Target, the Coat F domain protein from Moorella: MDWRDKIRRVLELDQTELALWSEIAAGAPSEKLRAIIRAMMEREREEMRALQSILTSHGGWYPGPAGPSGYPPYSEKD

Starting binder, a nanobody (VHH): QVQLQESGGGLVQAGGSLRLSCTTSGFTFIFTVLSWFRQAPGEEREFVGAIRVSSGSTDYADSVKGRFTISRDNAKNTFYLQMNSLKTEDTAVYYCAAMAGFTKDTRNPELYLYWGQGTQVTVSS

Co-folded model of the target and the binder:
Amino acid sequence: MDWRDKIRRVLELDQTELALWSEIAAGAPSEKLRAIIRAMMEREREEMRALQSILTSHGGWYPGPAGPSGYPPYSEKD
Amino acid sequence: QVQLQESGGGLVQAGGSLRLSCTTSGFTFIFTVLSWFRQAPGEEREFVGAIRVSSGSTDYADSVKGRFTISRDNAKNTFYLQMNSLKTEDTAVYYCAAMAGFTKDTRNPELYLYWGQGTQVTVSS
């Protein structure tokens, strides 16, 4: 797996993780804890944007498909 | 740099129509979901509709179904919100947004990485 394909895999996992943190924040028992979780989520979005910028700067995002098909979430029907 | 910019907002009479545009720049082929959200004063940001880039599948909030349509023009790196039969409750700042990962939850604004600055839509009676 090329290093850029590994970054693509990290981004896929990060998207799933972000969704889970959003659910955790919604169920948080206090506004203080919710604020902490939302701050963590914003830093996660910043890191995701940075990783995408790295891929685009090194030609890793285009041309062609993401890494190996062994990762289930490549389907648009997800 | 990825950038999104809305245009086409304005003042329109109830029952009228408007078309909003969201022009995207940068590496637009990374987008997986393109969406519209809106926010009225004192309210939380509300989902309006989404289109999945690869399938063309759309999803709309119940409050706009049948009145609003999302479409894309890939040659211009632009997607649209056609708003028909406008009501005063549609008055809001409209934001376009883009996601670069996959999720089943396209309605959650917290999952979108890229946002426009917003365009005001005002519907008068």

The site is largely helical. The binder's CDR3 loop lies against target residues including Gln15, Leu18, Ser22, Arg38, Arg45, Met48 and Arg49, while CDR1 reaches the target's Thr56 and Trp61. Numbering is sequential along each chain and follows no antibody convention.

All structures and outcomes here are computed, not measured. Each trial mutates the parent sequence, meaning the best binder so far, and is compared with it.

## Trial 1

What happens with serine 54 to lysine and tyrosine 114 to leucine?

The variant scores below the parent sequence. Binder Ser54 has no stable contact, whereas Tyr114 rests on target Arg49 and hydrogen-bonds to Gln52. Leucine cannot make that bond, a possible cost, but the variant cannot be placed reliably.

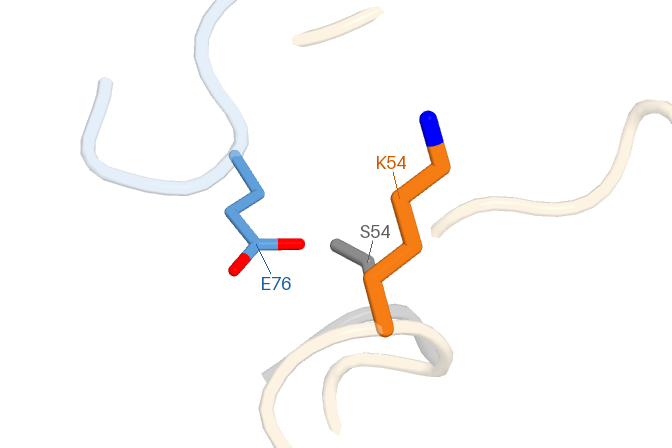
Serine 54 to lysine is overlaid on the parent pose near target Glu76, with the old side chain gray, the new orange and the target blue. These views use one predicted model apiece and draw its polar contacts as dashes; some don't hold up in repeat predictions, and the text doesn't count them.

## Trial 2

How do alanine 100 to phenylalanine and glycine 101 to alanine fare?

They score far above the parent sequence and are carried forward. Binder Ala100 only grazes the target, but Phe100 packs against target Leu11, Met48 and Gln52, with a backbone hydrogen bond to Gln15. Position 101 stays in light contact. The binder shifts, bringing its Phe29 onto target Leu55 and its Phe102 onto Leu11 and Glu12. The new ring probably covers exposed nonpolar surface, though neither mutation is tested alone.

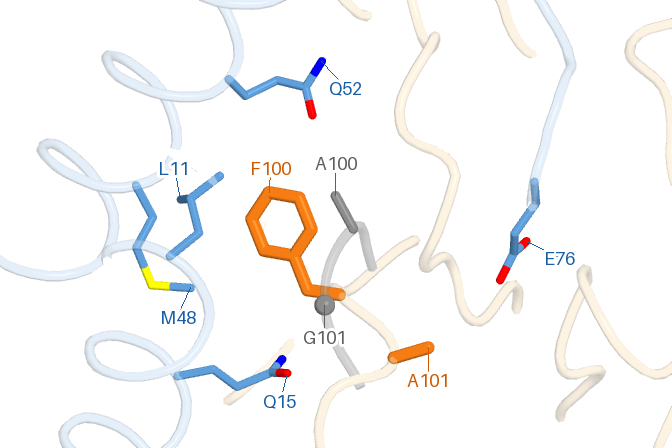
Alanine 100 to phenylalanine and glycine 101 to alanine appear with target Leu11, Gln15, Met48 and Gln52.

## Trial 3

What about glycine 26 to alanine with serine 55 to aspartate?

This pair is computed to be strongly unfavorable. Binder position 26 loses its faint contact with target Gln52 and Thr56, while position 55 remains unengaged. The pose moves, separating binder Phe29 from target Leu55 and binder Phe102 from Leu11, so the harm may be indirect.

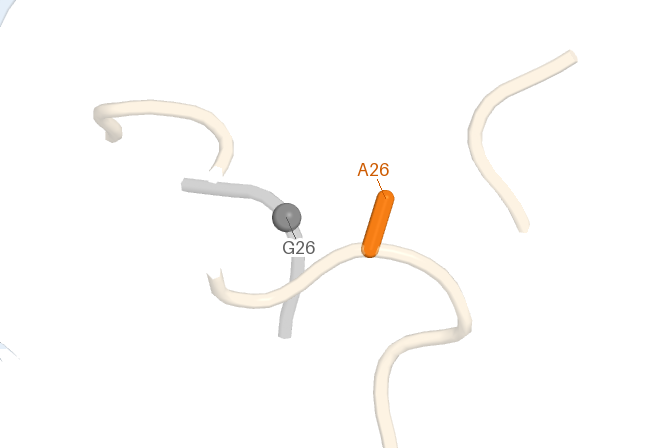
Glycine 26 to alanine is shown with no target residue nearby.

## Trial 4

What follows from phenylalanine 29 to isoleucine and leucine 113 to glutamine?

The result scores far below the parent sequence. Binder Ile29 loses the ring's contact with target Leu55. Binder Gln113 keeps leucine's contacts and adds a hydrogen bond to target Gln15, but the salt bridge from binder Glu110 to target Arg45 disappears. Either mutation could be responsible.

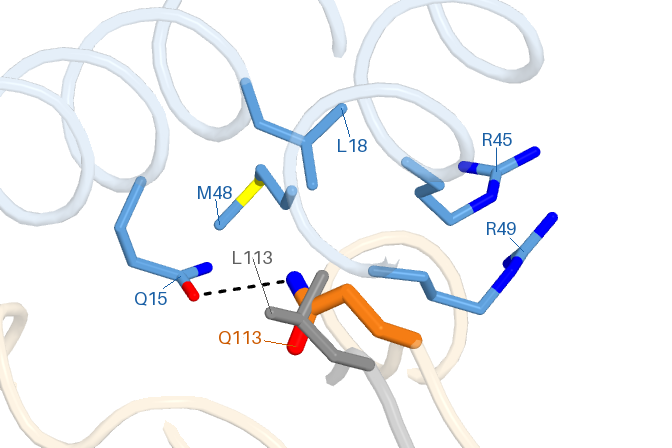
Leucine 113 to glutamine is shown among target Gln15, Arg45, Met48 and Arg49.

## Trial 5

What do phenylalanine 102 to serine and glutamate 110 to arginine do?

Together they are computed to be highly unfavorable. Binder Ser102 still meets target Gln15 but gives up Leu11 and Glu12. Binder Arg110 replaces salt bridges to target Arg38 and Arg45 with a positive charge beside Arg38. Lost packing and repulsion may both contribute.

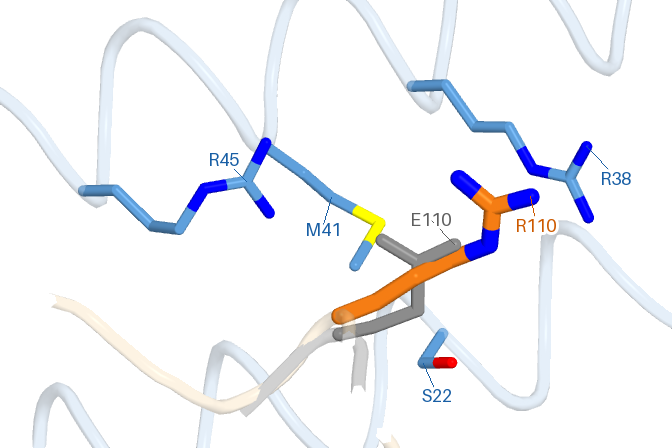
Glutamate 110 to arginine appears beside target Ser22, Arg38, Met41 and Arg45.

## Trial 6

How does leucine 113 to tryptophan with tyrosine 114 to lysine compare?

It scores far below the parent sequence. Binder Leu113 lies against target Arg45 and Met48, and Tyr114 against Arg49. The variant's pose is uncertain, but tryptophan may be too bulky here, and the arginines may repel lysine.

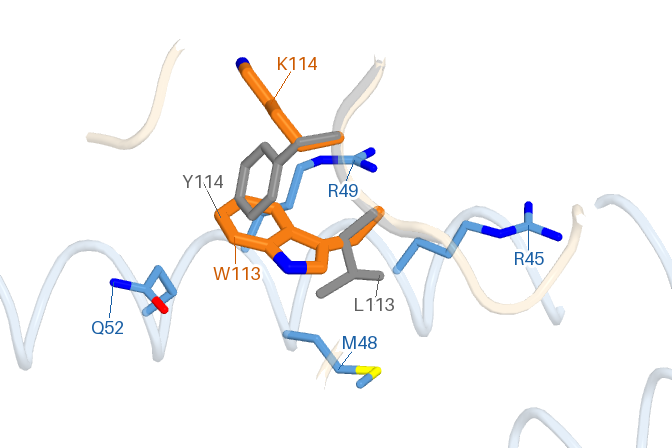
Leucine 113 to tryptophan and tyrosine 114 to lysine are overlaid on the parent pose by target Arg45, Met48, Arg49 and Gln52.

## Trial 7

And leucine 111 to aspartate with tyrosine 114 to isoleucine?

The combination is computed to be very unfavorable. Binder Leu111 covers target Leu18 and Ala19, a nonpolar patch likely to suit a charge poorly, and isoleucine may not replace the tyrosine ring on target Arg49. Without a dependable pose, both explanations are tentative.

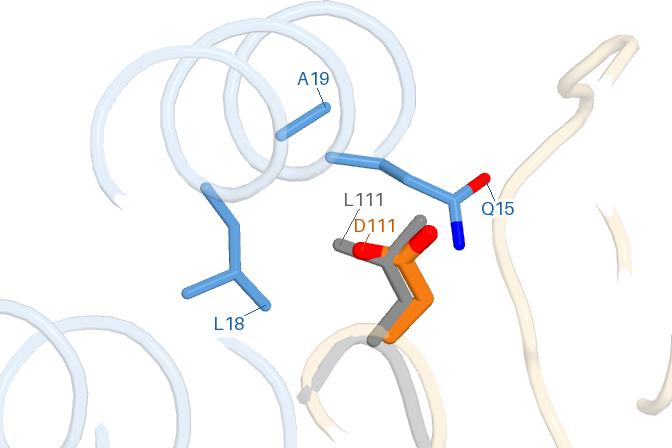
Leucine 111 to aspartate is laid onto the parent pose beside target Gln15, Leu18 and Ala19.

## Trial 8

What comes of threonine 32 to tyrosine and serine 54 to leucine?

This variant scores far below the parent sequence. Binder Thr32 has no lasting contact, and Ser54 only brushes target Glu76. No reliable pose emerges, and the contacts do not explain the drop.

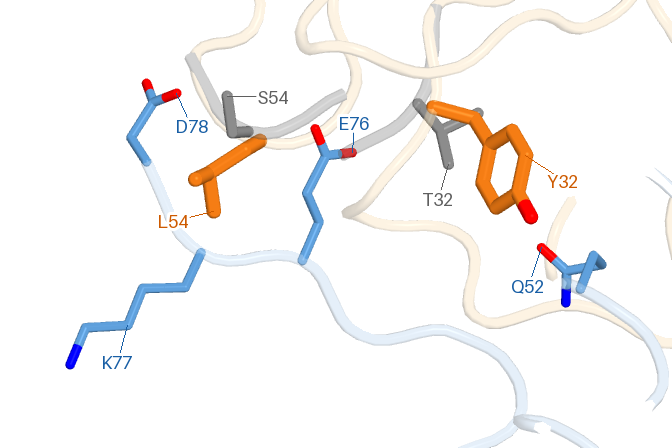
Threonine 32 to tyrosine and serine 54 to leucine are overlaid on the parent pose with target Gln52, Glu76, Lys77 and Asp78.

## Trial 9

What is the effect of phenylalanine 31 to aspartate?

The mutation is computed to be favorable and joins the parent sequence. Binder Phe31 grazes target Glu76, while Asp31 has no steady partner. The binder resettles: its Val2 meets target Gln52, its Thr28 meets Leu55, and its Gly26 makes a backbone hydrogen bond to Thr56, although CDR3 loses some contact with target Gln15. The gain may come from this reseating of CDR1.

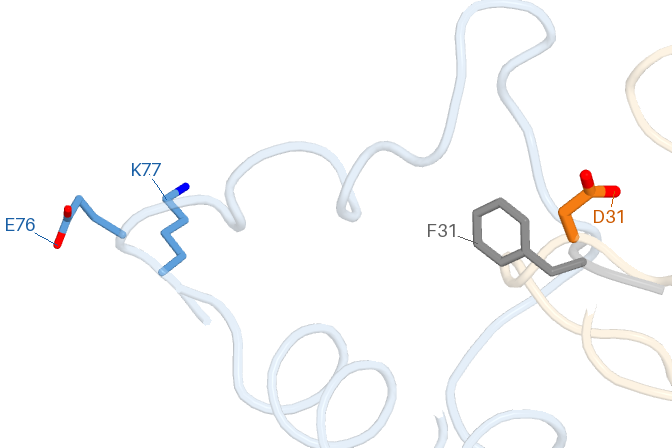
Phenylalanine 31 to aspartate is shown near target Glu76 and Lys77.

## Trial 10

How does phenylalanine 102 to proline fare?

It scores far below the parent sequence. Binder Phe102 spans target Arg8, Leu11, Glu12 and Gln15, whereas Pro102 holds none of them. The recent CDR1 contacts also go. Losing the ring probably matters, and proline may distort the loop too.

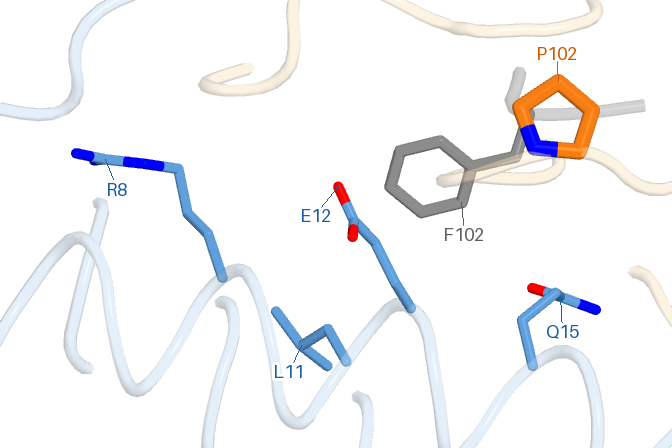
Phenylalanine 102 to proline appears with target Arg8, Leu11, Glu12 and Gln15.

## Trial 11

What about phenylalanine 102 to asparagine with asparagine 108 to glutamine?

These are computed to be strongly unfavorable. Binder Asn102 hydrogen-bonds to target Thr16 and the Glu12 backbone but leaves Arg8 and Leu11. The longer binder Gln108 loses the hydrogen bond to target Ser22. The new polar contacts apparently cannot repay the combined losses.

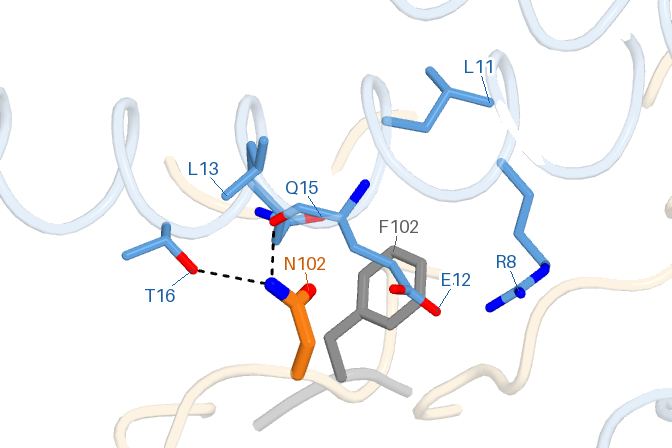
Phenylalanine 102 to asparagine is shown with target Arg8, Leu11, Glu12, Gln15 and Thr16.

## Trial 12

What does aspartate 31 to arginine do?

Arginine scores below the parent sequence. Neither residue contacts the target steadily, but binder Val2 leaves target Gln52, and binder Thr28 and Phe29 leave Leu55. Since CDR1 lies by target Arg4 and Arg8, a negative charge may suit this loop better than a positive one.

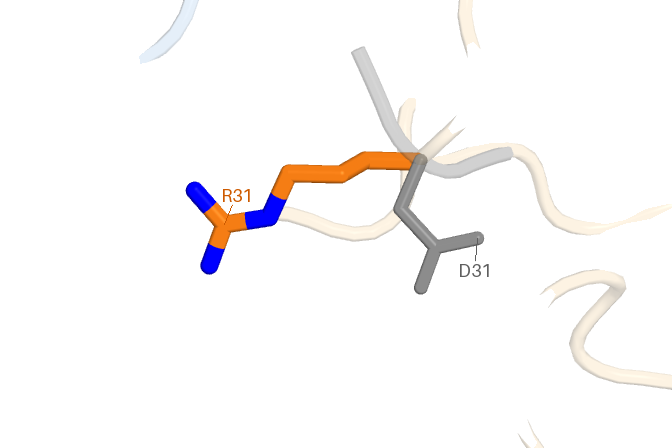
Aspartate 31 to arginine is shown with no target residue close enough to draw.

## Trial 13

How do valine 53 to leucine and threonine 103 to isoleucine compare?

They score about level with the parent sequence, which is retained. Binder Leu53 newly reaches target Tyr71, and Ile103 sits more fully against target Gln15. Binder Glu110 loses its salt bridge to target Arg45, so gains and losses may cancel.

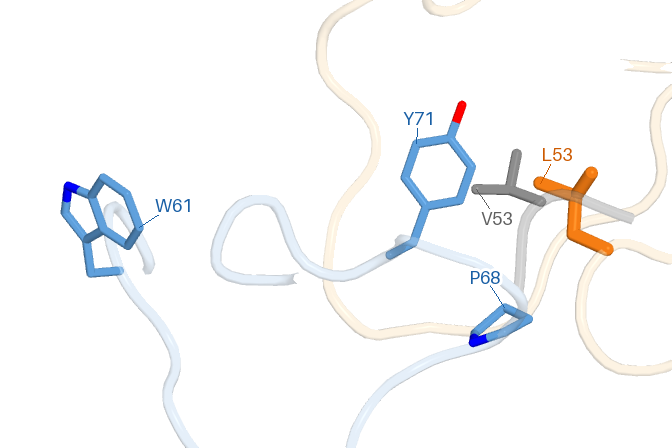
Valine 53 to leucine appears near target Trp61, Pro68 and Tyr71.

## Trial 14

What happens with leucine 111 to asparagine and leucine 113 to phenylalanine?

The pair is computed to be highly unfavorable. Binder Leu111 covers target Leu18 and Ala19, and Leu113 fits against Arg45 and Met48. Polarity at the first position or bulk at the second could disrupt this, but the variant has no trustworthy pose.

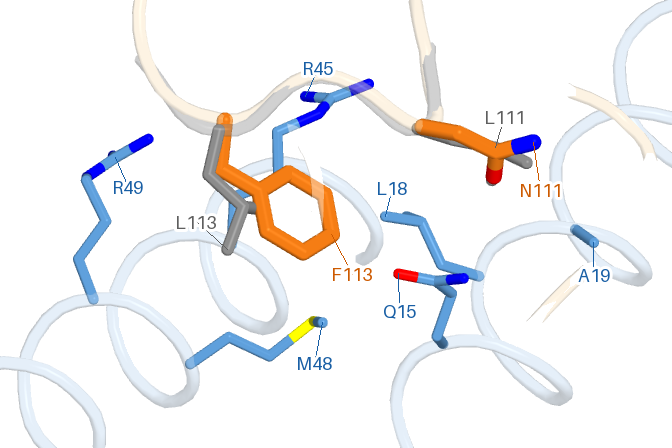
Leucine 111 to asparagine and leucine 113 to phenylalanine are overlaid on the parent pose by target Leu18, Ala19, Arg45 and Met48.

## Trial 15

What does leucine 113 to glutamine do alone?

By itself, it scores far below the parent sequence. Binder Gln113 retains contact with target Arg45, Met48 and Arg49 and adds a hydrogen bond to Gln15, while binder Val2 and Thr28 lose packing. Burying an amide beside methionine probably costs more than the bond returns, which may also help explain trial 4.

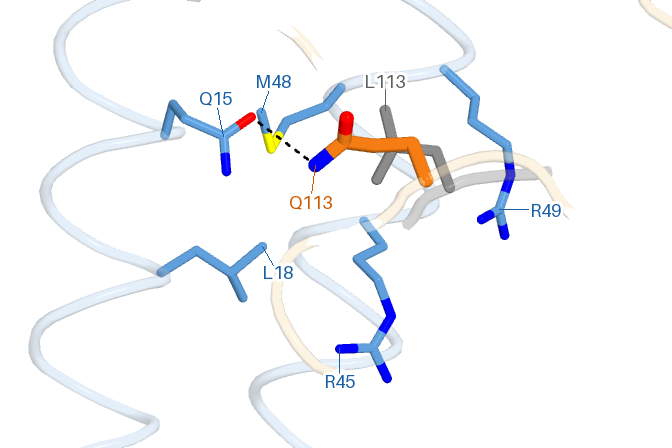
Leucine 113 to glutamine appears with target Gln15, Leu18, Arg45, Met48 and Arg49.

## Trial 16

What results from tyrosine 112 to glutamine?

It is computed to be very unfavorable. Binder Tyr112 only skims target Arg45, and the variant cannot be placed with confidence, so contacts offer no explanation. The ring may support the shape of CDR3.

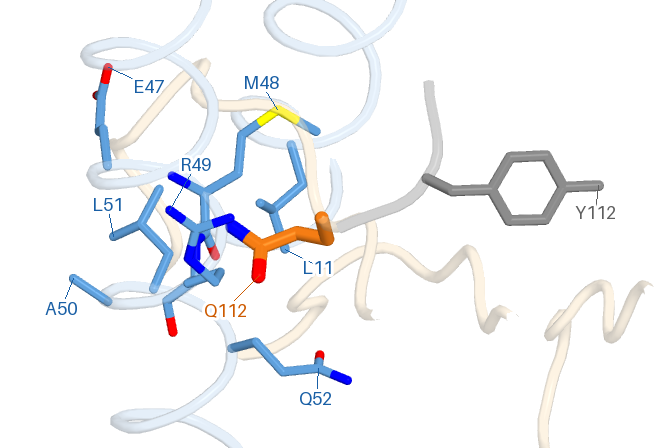
Tyrosine 112 to glutamine is overlaid on the parent pose near target Leu11, Met48, Arg49 and Gln52.

## The best design

The best design comes from trial 9 and carries alanine 100 to phenylalanine, glycine 101 to alanine and phenylalanine 31 to aspartate. It scores far above the start, with a confidently predicted interface.

Its sequence: QVQLQESGGGLVQAGGSLRLSCTTSGFTFIDTVLSWFRQAPGEEREFVGAIRVSSGSTDYADSVKGRFTISRDNAKNTFYLQMNSLKTEDTAVYYCAAMFAFTKDTRNPELYLYWGQGTQVTVSS

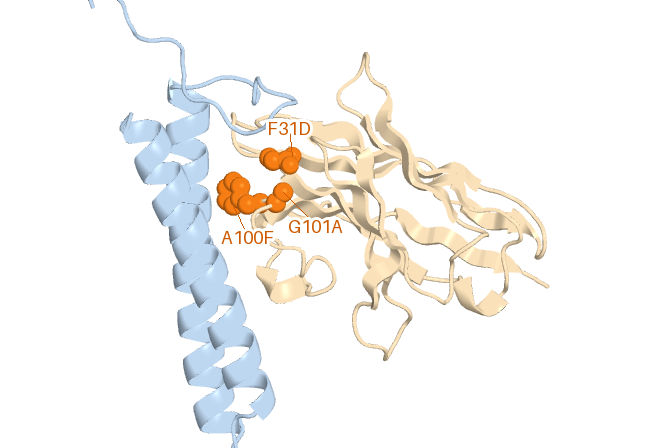
The whole complex shows the target in pale blue and the binder in pale orange, with side chains that differ from the start as orange spheres.

## What does this target want from a binder?

The predictions favor nonpolar CDR3 side chains against the helices: aromatic rings at binder positions 100 and 102 around target Leu11, leucine at 111 over target Leu18 and Ala19, and leucine at 113 against target Met48. Around them, they favor keeping binder Glu110 by target Arg38 and Arg45, Asn108 by target Ser22, and Tyr114 on target Arg49. Among these, only positions 102 and 113 are tested singly.

In CDR1, binder Thr28, Phe29 and Ile30 gather on target Leu55, and aspartate at 31 is preferred to phenylalanine or arginine.

The predictions argue against trading nonpolar packing for hydrogen bonds, placing positive charge near the target's arginines, or assuming that a residue with little contact, such as binder Tyr112, is free to change.